# Changing a minibinder against HslJ

The target is heat shock protein HslJ from Escherichia coli.

Target sequence: MKKVAAFVALSLLMAGCVSNDKIAVTPEQLQHHRFVLESVNGKPVTSDKNPPEISFGEKMMISGSMCNRFSGEGKLSNGELTAKGLAMTRMMCANPQLNELDNTISEMLKEGAQVDLTANQLTLATAKQTLTYKLADLMN

Starting binder sequence: GVVVEIYDEDGNLVYTNEFDKNDYKIDFDEDTDEVTIYKLDGSPFKDLQVEDILGLISDADAIVFIDAEKVDGKYIAKIGDYTIVIYDNN

Here is the predicted structure of the unmutated complex.
Amino acid sequence: MKKVAAFVALSLLMAGCVSNDKIAVTPEQLQHHRFVLESVNGKPVTSDKNPPEISFGEKMMISGSMCNRFSGEGKLSNGELTAKGLAMTRMMCANPQLNELDNTISEMLKEGAQVDLTANQLTLATAKQTLTYKLADLMN
Amino acid sequence: GVVVEIYDEDGNLVYTNEFDKNDYKIDFDEDTDEVTIYKLDGSPFKDLQVEDILGLISDADAIVFIDAEKVDGKYIAKIGDYTIVIYDNN
Repeated sequence: MKKVAAFVALSLLMAGCVSNDKIAVTPEQLQHHRFVLESVNGKPVTSDKNPPEISFGEKMMISGSMCNRFSGEGKLSNGELTAKGLAMTRMMCANPQLNELDNTISEMLKEGAQVDLTANQLTLATAKQTLTYKLADLMN
Repeated sequence: GVVVEIYDEDGNLVYTNEFDKNDYKIDFDEDTDEVTIYKLDGSPFKDLQVEDILGLISDADAIVFIDAEKVDGKYIAKIGDYTIVIYDNN
């Protein structure tokens, strides 16, 4: 009975560890979907007609926009999304929040952002910033 | 002039152009590793072929290459499967 009691206690700890395991987001869950930005650090994005967006294609190619369009290859590893070597267009938008978000997304992808995905919400987060997107597959 | 070359994943040259040195200049920001091309009159650089290749077609005036590397007087950026090489051949 001592071995059974120790095994039961160990099993409870192992069950707790299993229930705490994170399931990393996969490329297949992100690819061929479009996500529209809804909030930055919990505050809604003020955009009239063309809200910021991000999408993922073949080989985790990242495509998206804040004020400017950006493109580059993403790497998704253990729930962390990175992209180095972005190309970005350059213009000034009337909305200064969008201009700042160009820098925000570039820095987040350079440093690496934690990815969380629910049925219709994508979150990209670093220590400094949290971007929350909504799934928008009906938008091309 | 200012030369822009784009190579595909296999190393094939898929775009090249030379912009007049009297009209264009390269700017490299060593703090951010960003390379831009701009016209000396202050107007932005725009090239629809480069935008099409890189998936950046938009109303924006110019393109910035982020995380570029300066190698032997050239600026090299890797954007997806493409390698972009920018230099002044003067």

However plausible they look, all structures and binding effects here are computed predictions, not measurements.

## Trial 1: I57→E and A62→Q

Binder I57 lies in a loop and A62 in strand 5. Neither has reliable contacts, because the starting design, our first baseline, cannot be placed confidently on HslJ. Are I57→E and A62→Q a gain, a loss or neutral for predicted binding?

Result: A large gain, and this design becomes the baseline. Q62 forms a backbone-to-backbone hydrogen bond with target R90 and rests against it, while E57 grazes target R69. An acid may suit this arginine-bearing surface, but neither change is tested alone.

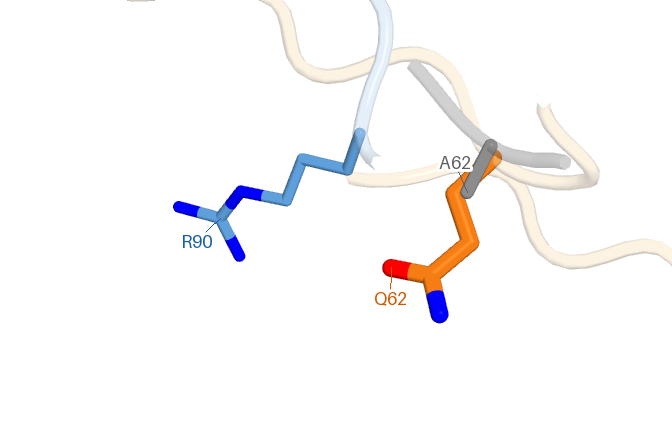
A62→Q beside target R90, with the old side chain gray, the new one orange and target residues blue. The close-ups each come from a single predicted structure, whose polar contacts are dashed; the description keeps to bonds found in a majority of the models.

## Trial 2: D27→E and N89→D

Binder D27, in strand 3, and N89, in a loop, have no lasting target contact. Do D27→E and N89→D improve predicted recognition?

Result: No; recognition is about the same, and the baseline stays. Neither new residue engages the target, which probably explains the tolerance.

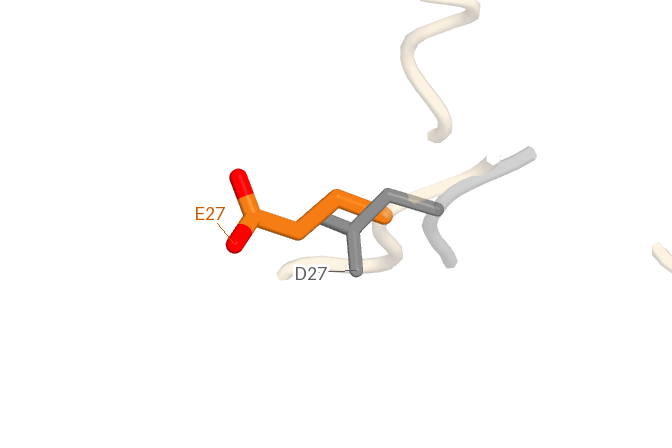
D27→E, with no target residue near enough to draw.

## Trial 3: L54→Q and I79→Y

The backbone of binder loop residue L54 hydrogen-bonds to target S71, and I79, in strand 7, lies against target G85, L86 and A87. What do L54→Q and I79→Y do to the modelled interaction?

Result: They loosen it, and both are dropped. Q54 keeps the backbone bond. Y79 retains target A87 but leaves G85 and L86 for M61, G72 and S71, hydrogen-bonding to the last. The larger ring may fit the original patch poorly.

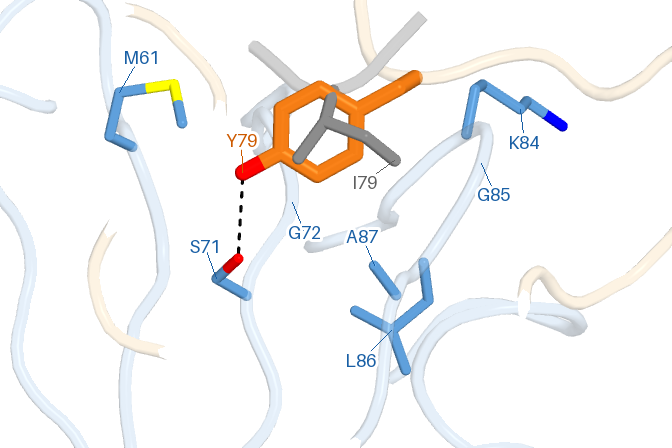
I79→Y among target M61, S71, G72 and K84 through A87.

## Trial 4: E34→Q, S58→Y and D61→K

Binder E34, in strand 4, forms a salt bridge with target R90. Loop residues S58 and D61 brush target T89 and R90, respectively. With E34→Q, S58→Y and D61→K, is predicted binding stronger or weaker?

Result: Much weaker, so the baseline stands. No reliable bound arrangement emerges. Removing two acids and adding a positive charge near target R90 could be responsible, as could the bulk of tyrosine.

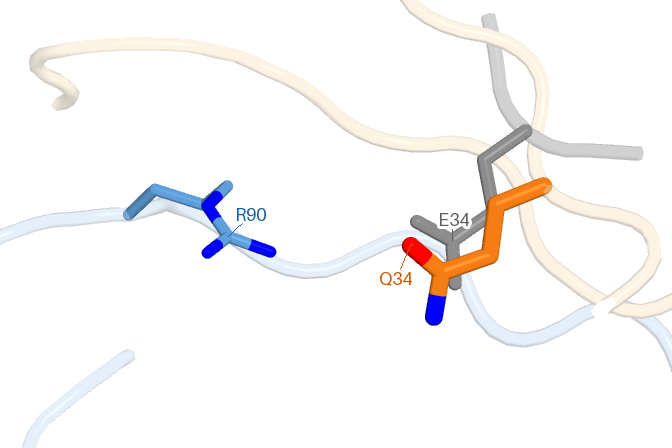
E34→Q beside target R90.

## Trial 5: Q62→E and D67→Q

Binder Q62 lies against target R90 and pairs with its backbone, while loop residue D67 skims target K84 and G85. Do Q62→E and D67→Q count as a predicted gain, a loss or neutral?

Result: A large loss, and neither is kept. The binder cannot be placed with confidence, leaving no contacts to explain why moving a negative charge costs so much.

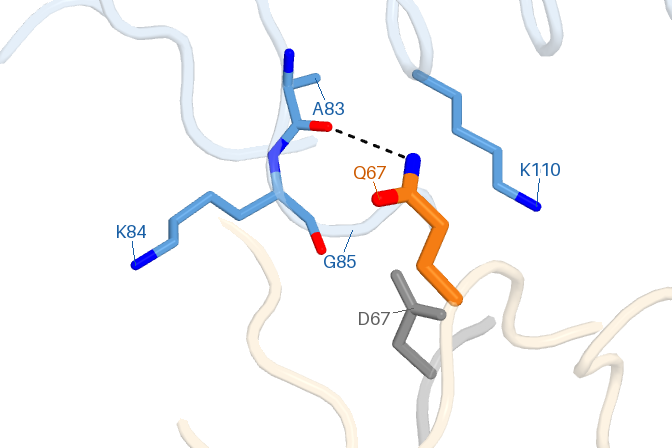
D67→Q near target A83, K84, G85 and K110.

## Trial 6: D27→E, Q62→A and V64→T

In binder strand 5, Q62 pairs with the backbone of target R90, and V64 pairs with target M88 while touching both M88 and R90. Binder D27 has no steady partner. Do D27→E, Q62→A and V64→T improve predicted recognition?

Result: Yes, recognition improves, and all three enter the baseline. T64 keeps the backbone pairing and adds a hydrogen bond to target R90. Threonine offers a hydroxyl on a valine-like shape, a plausible source of the benefit. A62 preserves the contacts of Q62, so glutamine appears dispensable, and E27 makes no lasting contact.

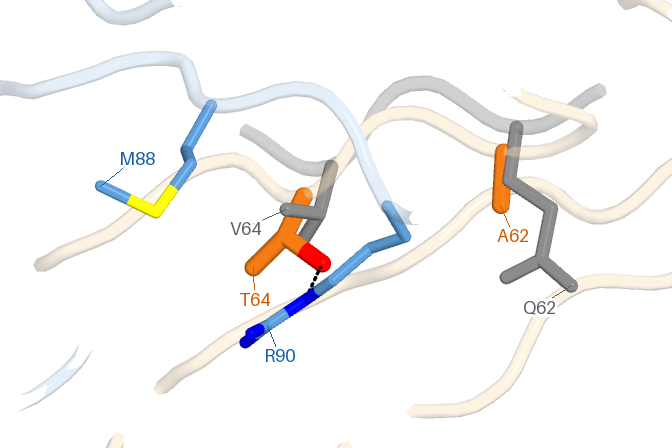
V64→T and Q62→A beside target M88 and R90.

## Trial 7: E9→Q and K78→Q

Binder loop residue E9 forms a salt bridge with target K59, and K78, in strand 7, just reaches target G85. How do E9→Q and K78→Q affect the computed interaction?

Result: They loosen it, and the baseline is retained. Q9 still hydrogen-bonds to target K59, while Q78 grazes target K84 and G85. Losing the charge attraction to K59 is a likely cost.

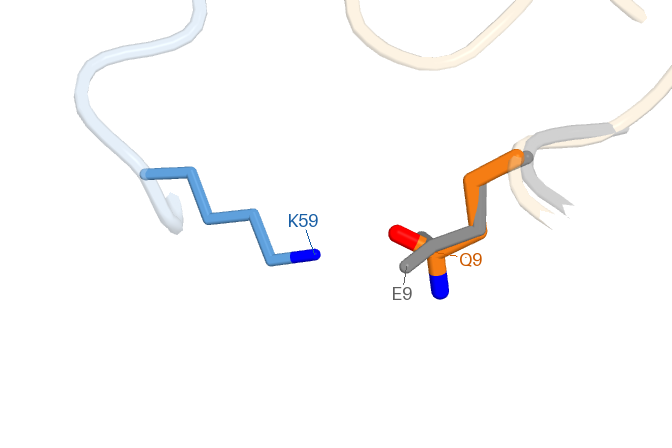
E9→Q beside target K59.

## Trial 8: L54→Y and T64→M

Binder L54 bonds through its backbone to target S71, while T64 hydrogen-bonds to target R90 and the M88 backbone. Should we expect stronger or weaker binding from L54→Y and T64→M?

Result: Weaker in the prediction, so both are discarded. Y54 only brushes target S71. M64 keeps the backbone pairing and touches target M88 and R90, but the hydrogen bond to R90 disappears, as do the salt bridges from binder E9 and E34. The added packing apparently cannot offset these polar losses.

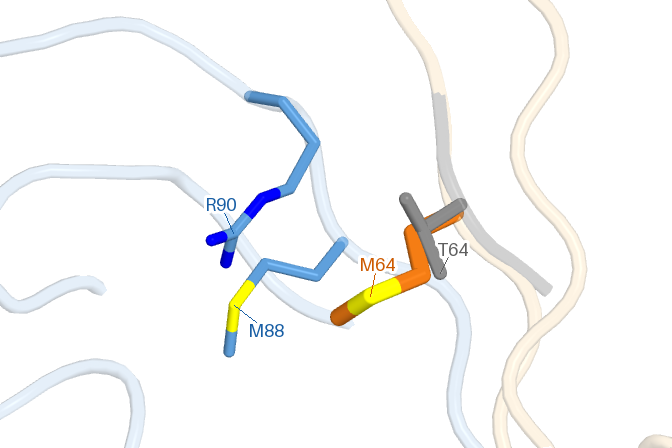
T64→M beside target M88 and R90.

## Trial 9: T32→W and F65→Y

Binder loop residue T32 has no persistent target contact, and F65, in strand 5, rests on target A87. How would you label T32→W with F65→Y for predicted binding: gain, loss or neutral?

Result: A large loss, leaving the baseline in place. Without a dependable complex, the cause is uncertain. Tryptophan may crowd the loop, or the tyrosine hydroxyl may be unwelcome in nonpolar surroundings.

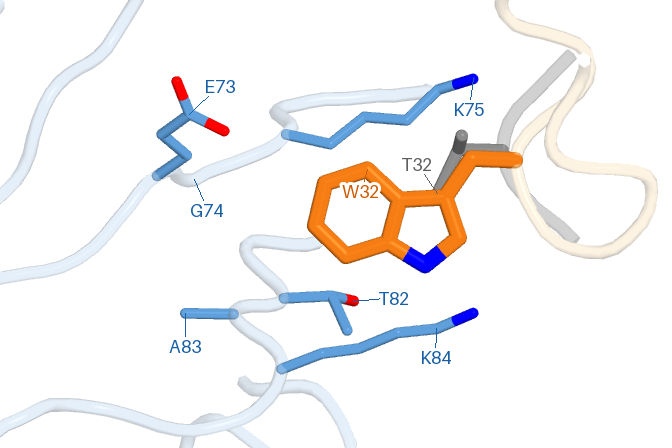
T32→W near target E73 through K75 and T82 through K84, with the old binder overlaid on the new pose.

## Trial 10: E9→K and S58→P

Binder E9 pairs its charge with target K59, and S58 now rests on target T89. Do E9→K and S58→P confer better modelled recognition?

Result: No, recognition worsens greatly, and neither is adopted. K9 and P58 hardly reach those partners, and binder A60 and A62 lose their packing along target T89, R90 and M91. Repulsion between lysines and a loop constrained by proline could both contribute.

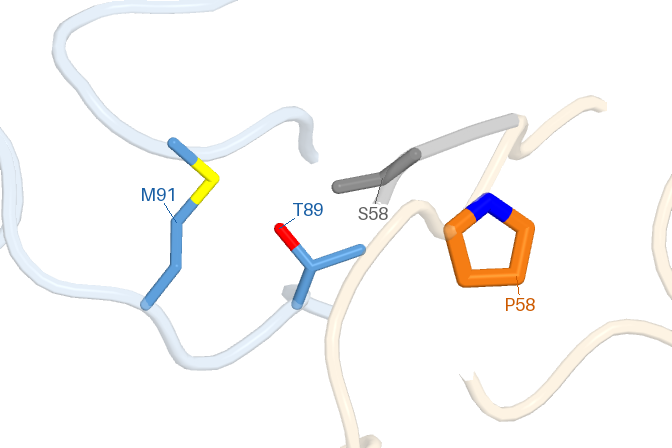
S58→P near target T89 and M91.

## Trial 11: D61→Q and I79→S

Binder D61 lightly touches target R90, and I79 covers target G85, L86 and A87. What happens to the predicted interaction with D61→Q and I79→S?

Result: It loosens sharply, so the baseline stays. Q61 remains at the fringe of target R90, while S79 exchanges the packing for a hydrogen bond to target S71. Together with trial 3, this suggests that such a bond cannot replace isoleucine's nonpolar fit, though both trials include a second change.

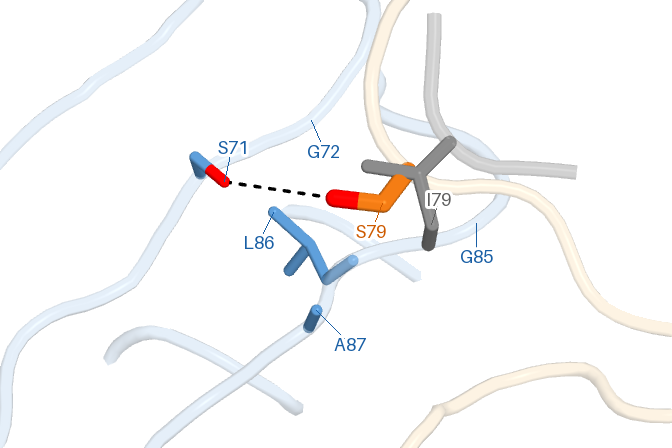
I79→S among target S71, G72, G85, L86 and A87.

## Trial 12: E57→I and T64→V

Binder E57 grazes target R69, and T64 hydrogen-bonds to target M88 and R90. Do E57→I and T64→V make computed binding stronger or weaker?

Result: Much weaker, and both are rejected. This is the starting sequence apart from D27→E, and it likewise finds no convincing placement. Positions 57 and 64 therefore matter as a pair, although their shares are unresolved.

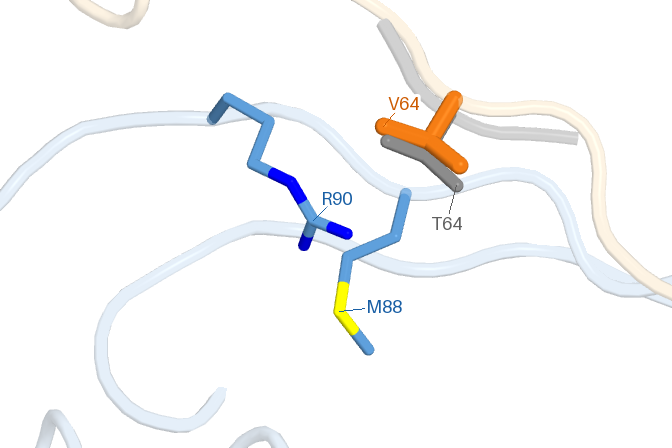
T64→V beside target M88 and R90.

## Trial 13: E57→P and D61→P

Binder loop residues E57 and D61 make only glancing contact with target R69 and R90, respectively. Is the predicted effect of E57→P and D61→P a gain, a loss or neutral?

Result: A large loss, and the baseline is unchanged. No trustworthy complex is obtained. Proline restricts backbone angles and lacks an amide hydrogen, so two may distort the loop leading into strand 5.

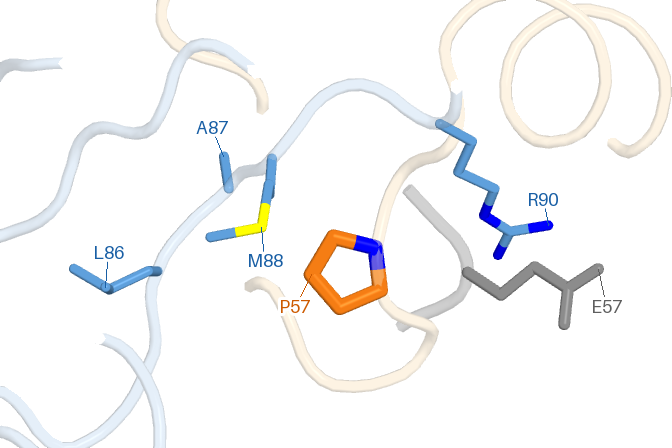
E57→P near target L86, A87, M88 and R90, with the old binder overlaid on the new pose.

## Trial 14: E57→Y, T64→V and D67→N

Binder E57 skims target R69, T64 bonds to target M88 and R90, and D67 now forms a salt bridge with target K110. Do E57→Y, T64→V and D67→N improve predicted recognition?

Result: No; recognition is essentially unaffected, and the baseline stays. Y57 still skims target R69. Target R90 loses its bonds to binder T64 and E34 but gains one from binder Y38, while N67 trades target K110 for the backbone of target K84. These replacements may compensate. Neither E57 nor T64 appears indispensable in this combination.

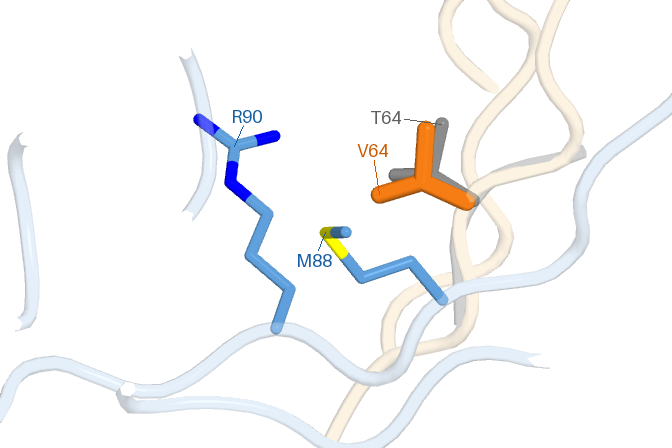
T64→V with target M88 and R90.

## Trial 15: G55→E and I63→V

Binder loop residue G55 scarcely meets target R69, and I63, in strand 5, brushes target M88 and T89. What do G55→E and I63→V do to the modelled interaction?

Result: They tighten it, and both join the baseline. E55 lies against target M61 and S63, hydrogen-bonds to S63, and uses its backbone to bond to target S71. Binder V63 remains peripheral, so glutamate's added reach is the likelier explanation. The gain comes despite losing the salt bridge from binder E9 to target K59.

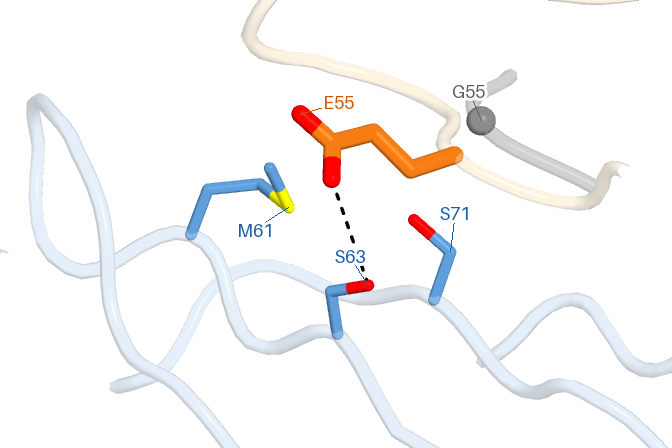
G55→E beside target M61, S63 and S71.

## Trial 16: S58→I and D67→N

In this baseline, binder S58 rests against target R69, and D67 pairs with target K110. Which word fits predicted binding after S58→I and D67→N: stronger or weaker?

Result: Weaker, by a wide margin, and neither is kept. I58 moves to target T89, N67 bonds to the backbone of target K84, and binder L56 and A60 lose contact with target T89 and M91, respectively. Since D67→N is tolerated in trial 14, a bulkier residue 58 is the likelier cause, though the surrounding sequence differs.

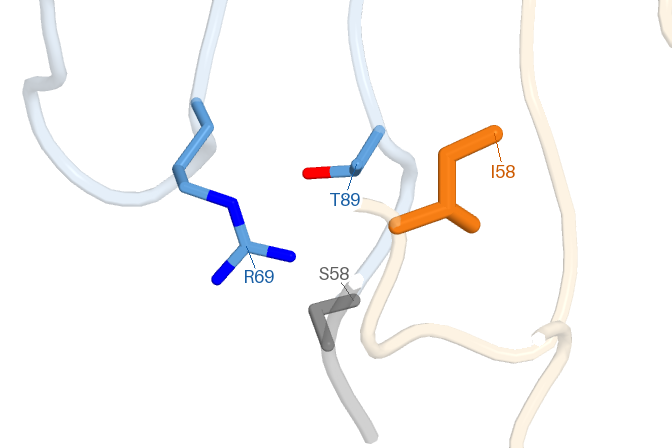
S58→I near target R69 and T89, with the old binder overlaid on the new pose.

## The final design

The best design comes from trial 15 and carries D27→E, G55→E, I57→E, I63→V and V64→T. Its predicted binding is far better than the starting design's, with moderate confidence in the interface.

Final binder sequence: GVVVEIYDEDGNLVYTNEFDKNDYKIEFDEDTDEVTIYKLDGSPFKDLQVEDILELESDADAVTFIDAEKVDGKYIAKIGDYTIVIYDNN

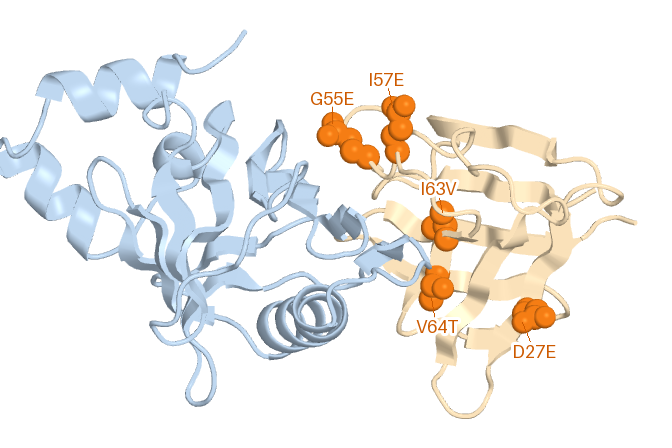
The final complex, with the target pale blue, the binder pale orange and side chains that differ from the start as orange spheres.

## What HslJ wants from a binder

The predictions favor strand pairing, with binder A62, T64 and I66 bonding backbone to backbone with target R90, M88 and L86, and binder G80 adding a bond to target K84. Alanine suffices at 62, while threonine at 64 offers an extra hydrogen bond to target R90.

They also favor nonpolar packing from binder L56, F65 and I79 around target A87, and from binder A60 on target T89 and M91. Polar contacts complete the site: binder E55 reaches target S63, D67 reaches target K110, and Y82 reaches target K59. Binder position 57 accepts glutamate or, in one combination, tyrosine.

The predictions argue against prolines in the binder's 57–61 loop, bulky residues at 58, replacing L54, D61 or I79, and placing positive charges near target K59 or R90. Each of these cautions is inferred from changes made in combination.